# A nanobody against the helical face of a VapC toxin

A methionine sits at the heart of this site, its flexible, oily side chain offered from a helix among leucines and alanines, with polar loops nearby. The target is a bacterial VapC family toxin from a type II toxin-antitoxin system, and the binder is a nanobody. All structures and binding effects described here are computed predictions, not measurements.

Target sequence: MMLIPDTNLLVRLLTQDDPAQFEWAKAVFARESILIPTTIVLETEWVLRYAYKFDKLAIFTAFNMLFGLPNVTLSEPNRVRQAMEWSQAGLDFADSLHLAAVEQGQQFSTFDEKLLAKAKTVTNVWVSSPMDGIS

Starting nanobody: EVQLVESGGGLVQTGGSLRLSCTASGSIVTFSLMGWYRQVPGTQYELVAGILGRGLLYYEDSVKGRFTISRDNAKNTLYLQMNSLKPEDTGMYYCAGISVSSGRSSWGQGTQVTVSS

The two are predicted to dock like this:
Amino acid sequence: MMLIPDTNLLVRLLTQDDPAQFEWAKAVFARESILIPTTIVLETEWVLRYAYKFDKLAIFTAFNMLFGLPNVTLSEPNRVRQAMEWSQAGLDFADSLHLAAVEQGQQFSTFDEKLLAKAKTVTNVWVSSPMDGIS
Amino acid sequence: EVQLVESGGGLVQTGGSLRLSCTASGSIVTFSLMGWYRQVPGTQYELVAGILGRGLLYYEDSVKGRFTISRDNAKNTLYLQMNSLKPEDTGMYYCAGISVSSGRSSWGQGTQVTVSS
């Protein structure tokens, strides 16, 4: 049986800020086969960073442990792994996930000059600005 | 701020065993997640084993069945029992924990494990 946890279930498990809900979440993760969609991974990162003030190392330590559990599967494991690596090298996690979705022969387009510069140094993704194509 | 100090590293032959300890300067129960990382110089840090909450255990595939993570709350100590050691287990081992109250990770300074062939 495959169960898809929502973001709040992951947050209860990782923060333990509600002891009763933590115990239920722990039991679910101990008993069930778990599939975590990429959108839930993205939302969980944002919640931990913004609402709980976890620093990047804490978030990715939590993700490594959670995603490494034997009964946990990610819908896009290689994309998430790549995004975590790029984010640890300095990119925002959401940007890293977006870049990790780009396949060979595709290019990523953005107005964000800081993202362009960082992505060129951190990733092998073909990145460009719409402004480069205007001439 | 709770400090983490690793000990128990050393030189051991292939097939041997070591037990790493990570002692906290305060209460270890303040960490919602704890784990052991290792690094070979020039490589990325690798999460080797972890405890999520009080009962969910993580092990990296290459150490499953050989390493055991545990913690003793009364002694404020996290352990890593390493059996059937291989040369590829050589590296600096770090204890890390995440404090729920601060949202920050704490790391020890590491203990060296060297496995000779």
């Amino acid at each position: 049986m495959m169960l898809i946890p929502d973001t709040n279930l992951l947050v209860r498990l990782l923060t333990q800020d509600d002891p009763a809900q933590f115990e239920w979440a722990k039991a679910v993760f101990a008993r069930e086969s778990i599939l975590i969609p990429t959108t839930i991974v993205l939302e969980t990162e944002w919640v931990l960073r913004y609402a709980y003030k976890f620093d990047k190392l804490a978030i990715f330590t939590a993700f490594n442990m959670l995603f490494g559990l034997p009964n946990v599967t990610l819908s896009e494991p290689n994309r998430v792994r790549q995004a975590m690596e790029w984010s640890q090298a300095g990119l925002d996690f959401a940007d890293s996930l977006h870049l990790a979705a780009v396949e060979q022969g595709q290019q990523f387009s953005t107005f964000d000059e800081k993202l362009l510069a960082k992505a060129k140094t951190v990733t092998n993704v073909w990145v460009s600005s719409p402004m480069d194509g205007i001439s | 701020e709770v400090q983490l100090v690793e000990s128990g590293g050393g030189l051991v032959q292939t097939g041997g065993s070591l037990r790493l300890s990570c002692t906290a300067s305060g209460s270890i129960v303040t960490f919602s997640l704890m784990g052991w990382y290792r690094q070979v110089p020039g490589t990325q840090y690798e999460l080797v084993a972890g405890i999520l909450g009080r009962g969910l255990l993580y092990y990296e595939d290459s150490v499953k069945g050989r390493f055991t993570i545990s913690r003793d709350n009364a002694k404020n100590t996290l352990y890593l029992q390493m059996n059937s050691l291989k040369p590829e287990d050589t590296g600096m081992y770090y204890c890390a924990g995440i404090s729920v109250s601060s949202g920050r990770s704490s790391w020890g300074q590491g203990t060296q494990v060297t496995v000779s062939s």

Residues are numbered sequentially along each chain, without an antibody numbering scheme. The methionine is the target's Met65, which the nanobody initially surrounds with Leu33, Leu47, Leu52 and Tyr58. Each variant is built on the current lead, the best design so far, and compared with it.

## Around Met65 and the flanks of the site

The first variant is Leu57Pro, in the nanobody's CDR2 loop, where the leucine only grazes the target's Leu69. Predicted affinity is lower than the starting design's. Proline is just as peripheral, but the neighboring Leu56 loses contact with the target's Leu13, so the rigid ring may be reshaping the loop.

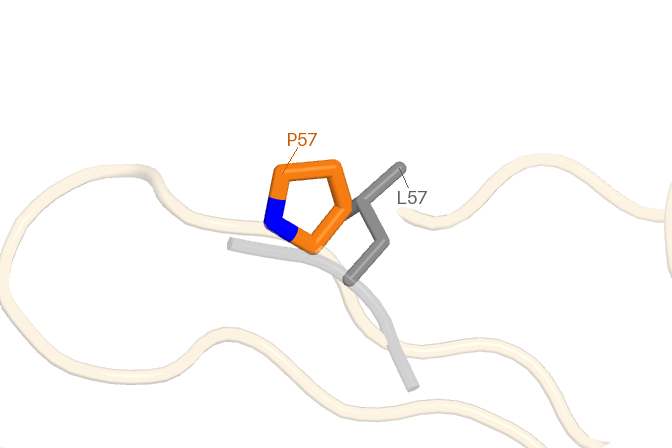
Leu57Pro, with no target residue close enough to draw; close-ups show old side chains in gray, new ones in orange and target residues in blue. Dashes in these pictures mark polar contacts in a single prediction; the discussion ignores those that don't recur across predictions.

Next come Ser32Asp, Leu33Gly, Tyr58Phe and Val100Ile together. On the target, Ser32 holds Gln16, Leu33 rests on Ala62 and Met65, Tyr58 lies against Met65 and Gly68, and Val100 brushes Thr15. Computed affinity declines, and no reliable binding pose emerges. Stripping away Leu33's side chain is a plausible cause, but no mutation can be singled out.

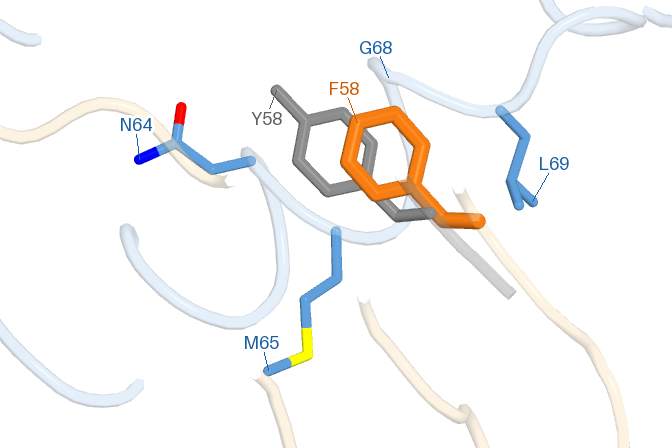
Tyr58Phe beside the target's Asn64, Met65, Gly68 and Leu69.

Gly55Asp and Ser105Val alter a CDR2 glycine with no stable target contact and a CDR3 serine that touches the target's Leu57. Binding is predicted to improve, and this variant becomes the current lead. The new aspartate forms a salt bridge with the target's Lys26, while the valine covers its Leu57 and Ala58. The nanobody's Arg104 also pairs with the target's Asp55. Charge matching and nonpolar packing could both contribute.

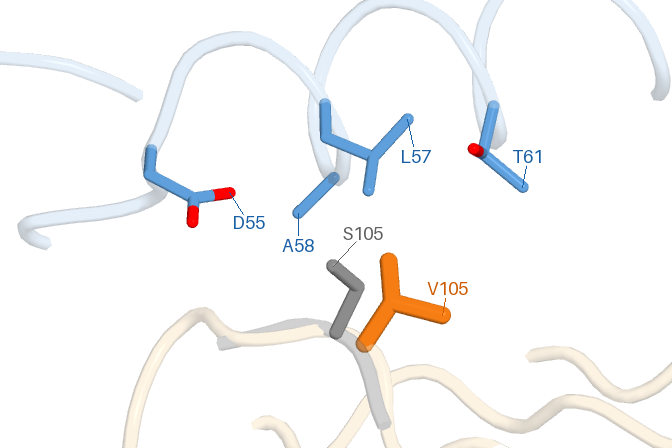
Ser105Val beside the target's Asp55, Leu57, Ala58 and Thr61.

Gly35Leu and Leu56Arg follow. Gly35 in CDR1 barely reaches Met65, whereas Leu56 nestles against the target's Leu13, Phe29, Ala30 and Leu69. The modelled hold is far looser, with no dependable pose. A charge in that oily patch could be responsible, as could crowding at position 35.

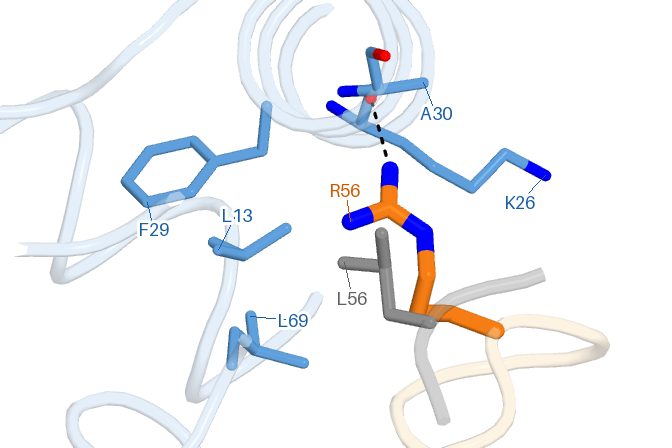
Leu56Arg beside the target's Leu13, Lys26, Phe29, Ala30 and Leu69.

## CDR2 and its neighbors

Tyr58Met replaces the ring lying on the target's Met65 and Gly68. Predicted affinity is higher, making this the current lead. Methionine keeps the same partners, and the nanobody's Val100 gains contact with the target's Phe54. A flexible chain probably fits this stretch of helix better than a rigid ring.

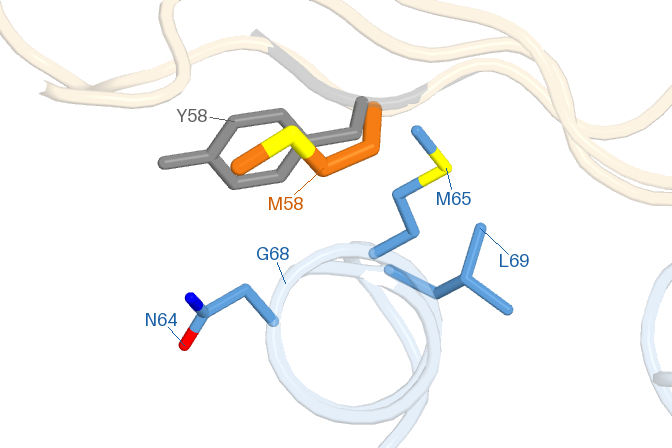
Tyr58Met beside the target's Asn64, Met65, Gly68 and Leu69.

Arg54Gln changes an arginine that paired with the target's Glu23 at the start but has no lasting contact in the current lead. Computed affinity holds steady, and the lead stays. Glutamine finds no partner either, which suggests this position contributes little.

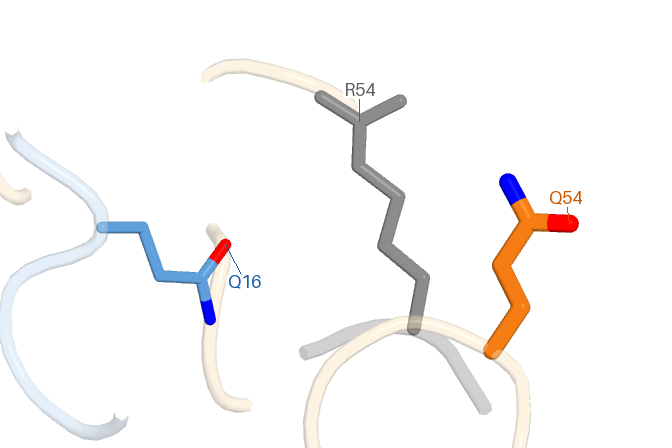
Arg54Gln near the target's Gln16.

Gly53Arg puts a long side chain where glycine skims the target's Gln16 and Phe22. Binding is expected to suffer. Arginine packs against both and hydrogen-bonds to Gln16, so the contacts do not explain the loss. Perhaps the loop needs glycine's backbone freedom.

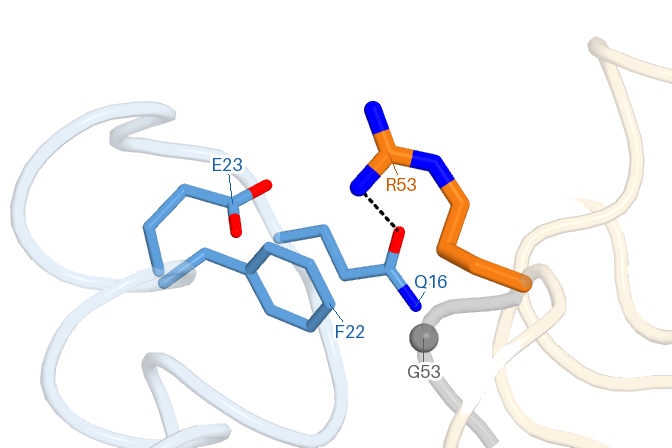
Gly53Arg beside the target's Gln16, Phe22 and Glu23.

Leu56Tyr changes the leucine tucked among the target's Leu13, Lys26, Phe29, Ala30 and Leu69. The predicted grip is much looser. Tyrosine keeps Lys26, Phe29 and Ala30 but misses both leucines. Farther away, the framework's Tyr37 loses its hydrogen bond to the target's Thr61, and Leu47 leaves the target's Asn64. The ring seems too bulky to settle in without shifting the nanobody.

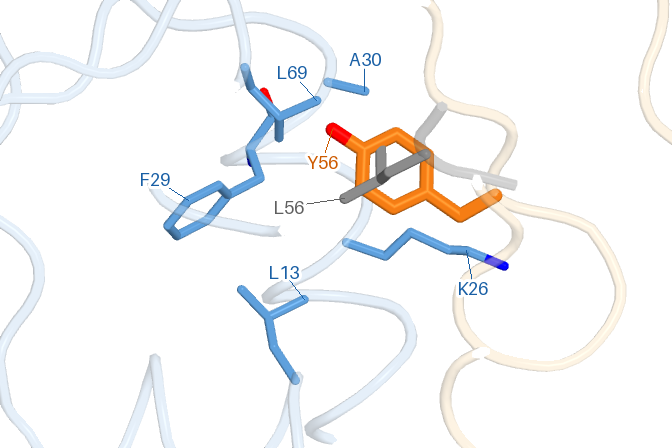
Leu56Tyr beside the target's Leu13, Lys26, Phe29, Ala30 and Leu69.

## The surface facing the Met65 helix

Gly50Leu adds bulk at the base of CDR2, where glycine scarcely touches Met65. Modelled affinity is lower. The leucine reaches the target's Met65 and Leu69, but Tyr37 and Leu47 lose their contacts with its Thr61 and Asn64. The added side chain may act as a wedge.

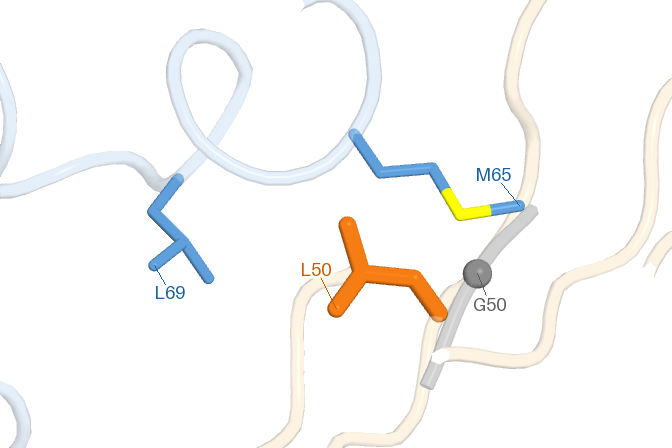
Gly50Leu beside the target's Met65 and Leu69.

The next variant pairs Gly50Leu, at that same glycine, with Ile98Thr in CDR3. Ile98 sits against the target's Phe54, Ala58, Thr61 and Ala62. Predicted affinity declines sharply, and no convincing pose is found. This is worse than Gly50Leu alone, suggesting that the smaller, polar threonine serves this largely nonpolar patch poorly.

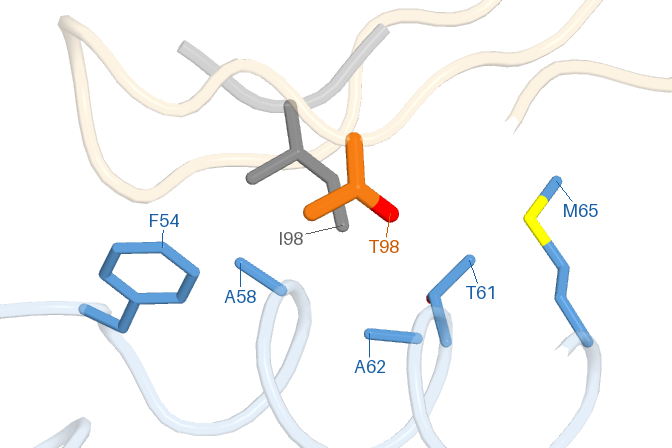
Ile98Thr beside the target's Phe54, Ala58, Thr61, Ala62 and Met65.

Leu33Tyr and Met34Leu both lie in CDR1. Leu33 contacts the target's Leu14, Ala62 and Met65, while Met34 only brushes Met65. Computed binding suffers badly. Tyrosine keeps those partners and hydrogen-bonds to Leu14's backbone, but the nanobody's Ser32 loses its own bond there, and Leu56 slips off Leu13. Leu34 remains marginal. Crowding by the ring is plausible, though neither mutation is tested alone.

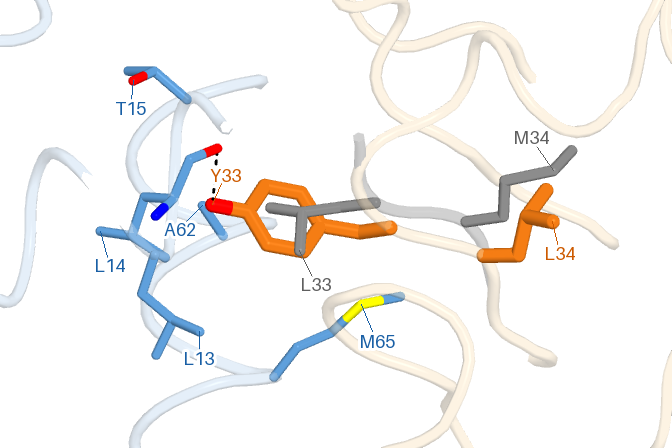
Leu33Tyr and Met34Leu beside the target's Leu13, Leu14, Thr15, Ala62 and Met65.

Leu52Ile moves a side-chain branch in CDR2, at a residue that touches Met65 in the current lead. The modelled hold is tighter, and this variant takes over as lead. Isoleucine packs against the target's Leu13 instead. With size and hydrophobicity essentially unchanged, shape is the likely reason.

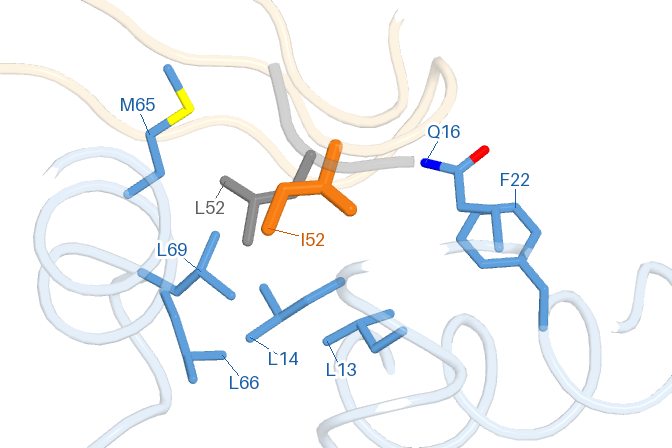
Leu52Ile among target residues including Leu13, Leu14, Phe22, Met65 and Leu66.

## CDR3, the target's loops and the Phe29 patch

Leu33Tyr, Leu56Trp, Ser102Thr and Arg104Lys arrive together. Leu33 and Leu56 occupy their nonpolar patches, Ser102 grazes the target's Lys53, and Arg104 bonds to Lys53's backbone and pairs with the target's Asp55. Predicted affinity is far lower. Tyr33 retains only Met65, and Trp56 trades Ala30 for Phe22. Thr102 stays peripheral, while Lys104 keeps the salt bridge without the backbone bond. The large rings are suspects, given the earlier variants, but blame cannot be divided.

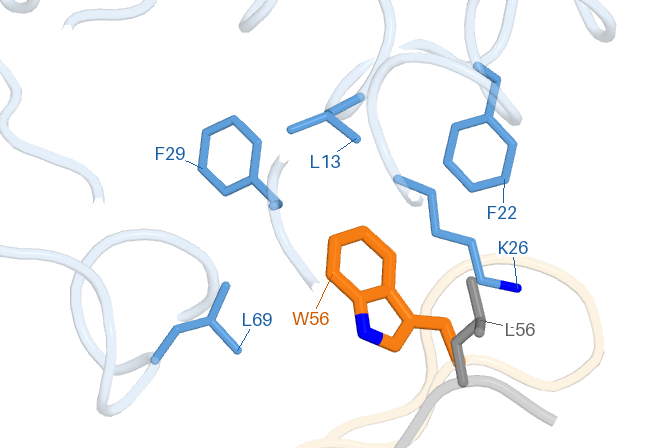
Leu56Trp beside the target's Leu13, Phe22, Lys26, Phe29 and Leu69, with the old binder laid onto the new pose.

Another variant combines Ser32Leu, Leu57Pro, Val100Arg and Gly103Lys. On the target, Ser32 contacts Leu14, Thr15 and Gln16, and Val100 touches Thr15 and Phe54. The nanobody's Leu57 skims the target's Leu69 and Pro70, and Gly103 makes a backbone hydrogen bond with the target's Asp55. Computed affinity improves, so all these mutations enter the current lead.

Leu32 gives up the Leu14 bond but keeps Thr15 and Gln16 and reaches Phe54. Arg100 hydrogen-bonds to the backbone of Thr15 and Gln16. Lys103 retains the Asp55 bond, adds one to the backbone of the target's Tyr52, and lies along its Lys53 and Phe54. These gains may outweigh Tyr37's lost contact with Thr61. Pro57, unfavorable alone earlier, stays peripheral and may simply be a passenger.

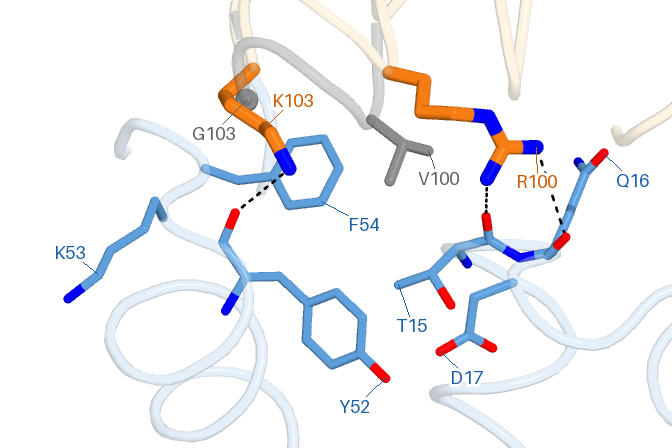
Gly103Lys and Val100Arg beside the target's Thr15, Gln16, Asp17, Tyr52, Lys53 and Phe54.

Leu56Met revisits the leucine now resting on the target's Lys26, Phe29, Ala30 and Leu69. Predicted binding is essentially unaffected, and the lead keeps leucine. Methionine trades Ala30 for Leu13, while the nanobody's Ile52 shifts from Leu13 to Leu66 and Leu69. The patch apparently accepts a nonpolar chain of similar size.

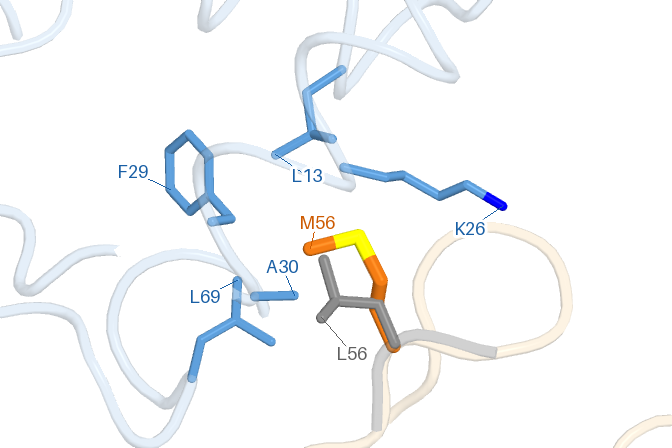
Leu56Met beside the target's Leu13, Lys26, Phe29, Ala30 and Leu69.

Ser99Val changes a CDR3 serine that just reaches the target's Phe54. The modelled hold is neither tighter nor looser, and the lead is unchanged. Valine makes no stable contact. Arg100 and Lys103 lose their bonds to the target's Thr15 and Tyr52, which suggests those bonds are not essential.

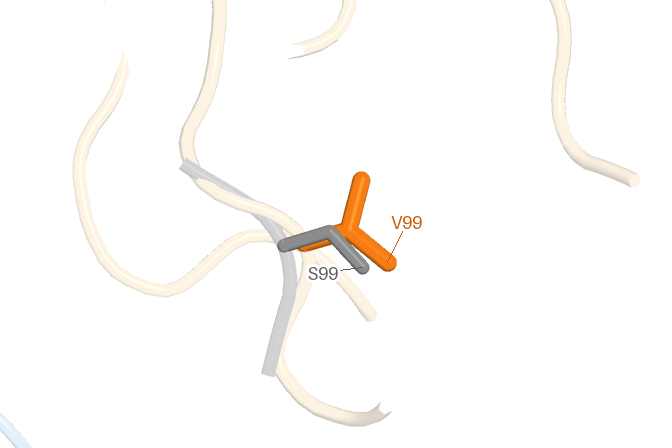
Ser99Val, with no target residue close enough to draw.

## What this surface asks of a binder

The best design carries Ser32Leu, Leu52Ile, Gly55Asp, Leu57Pro, Tyr58Met, Val100Arg, Gly103Lys and Ser105Val. It is predicted to bind far better than the starting nanobody, with a confidently modelled interface.

Final nanobody: EVQLVESGGGLVQTGGSLRLSCTASGSIVTFLLMGWYRQVPGTQYELVAGIIGRDLPMYEDSVKGRFTISRDNAKNTLYLQMNSLKPEDTGMYYCAGISRSSKRVSWGQGTQVTVSS

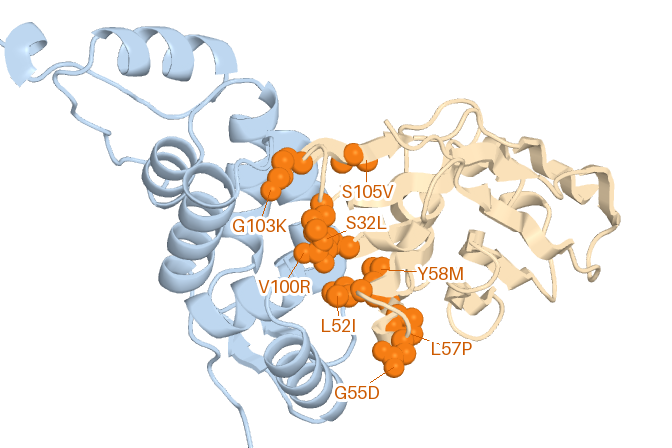
The final complex, with the target in pale blue, the nanobody in pale orange and side chains that differ from the start as orange spheres.

The predictions favor a core of medium-sized, nonpolar side chains. The nanobody's Leu33, Leu47 and Met58 surround Met65, Ile52 meets Leu13, and leucine or methionine at position 56 covers the Phe29 patch. Ile98 and Val105 pack along the helix bearing the target's Ala58 and Thr61.

At the rim, the favored design sets its Asp55 against the target's Lys26, Leu32 against Gln16 and Phe54, and the long side chains of Arg100 and Lys103 toward loop backbone. These arrived in groups, so their individual worth is uncertain.

The predictions argue against replacing the nanobody's Gly50 or Gly53 with bulky residues, and against tyrosine at position 56. On evidence from combined mutations, they also discourage tryptophan or arginine at 56, tyrosine or glycine at 33, and threonine at 98. Here, a side chain's fit appears to matter more than how much of the target it touches.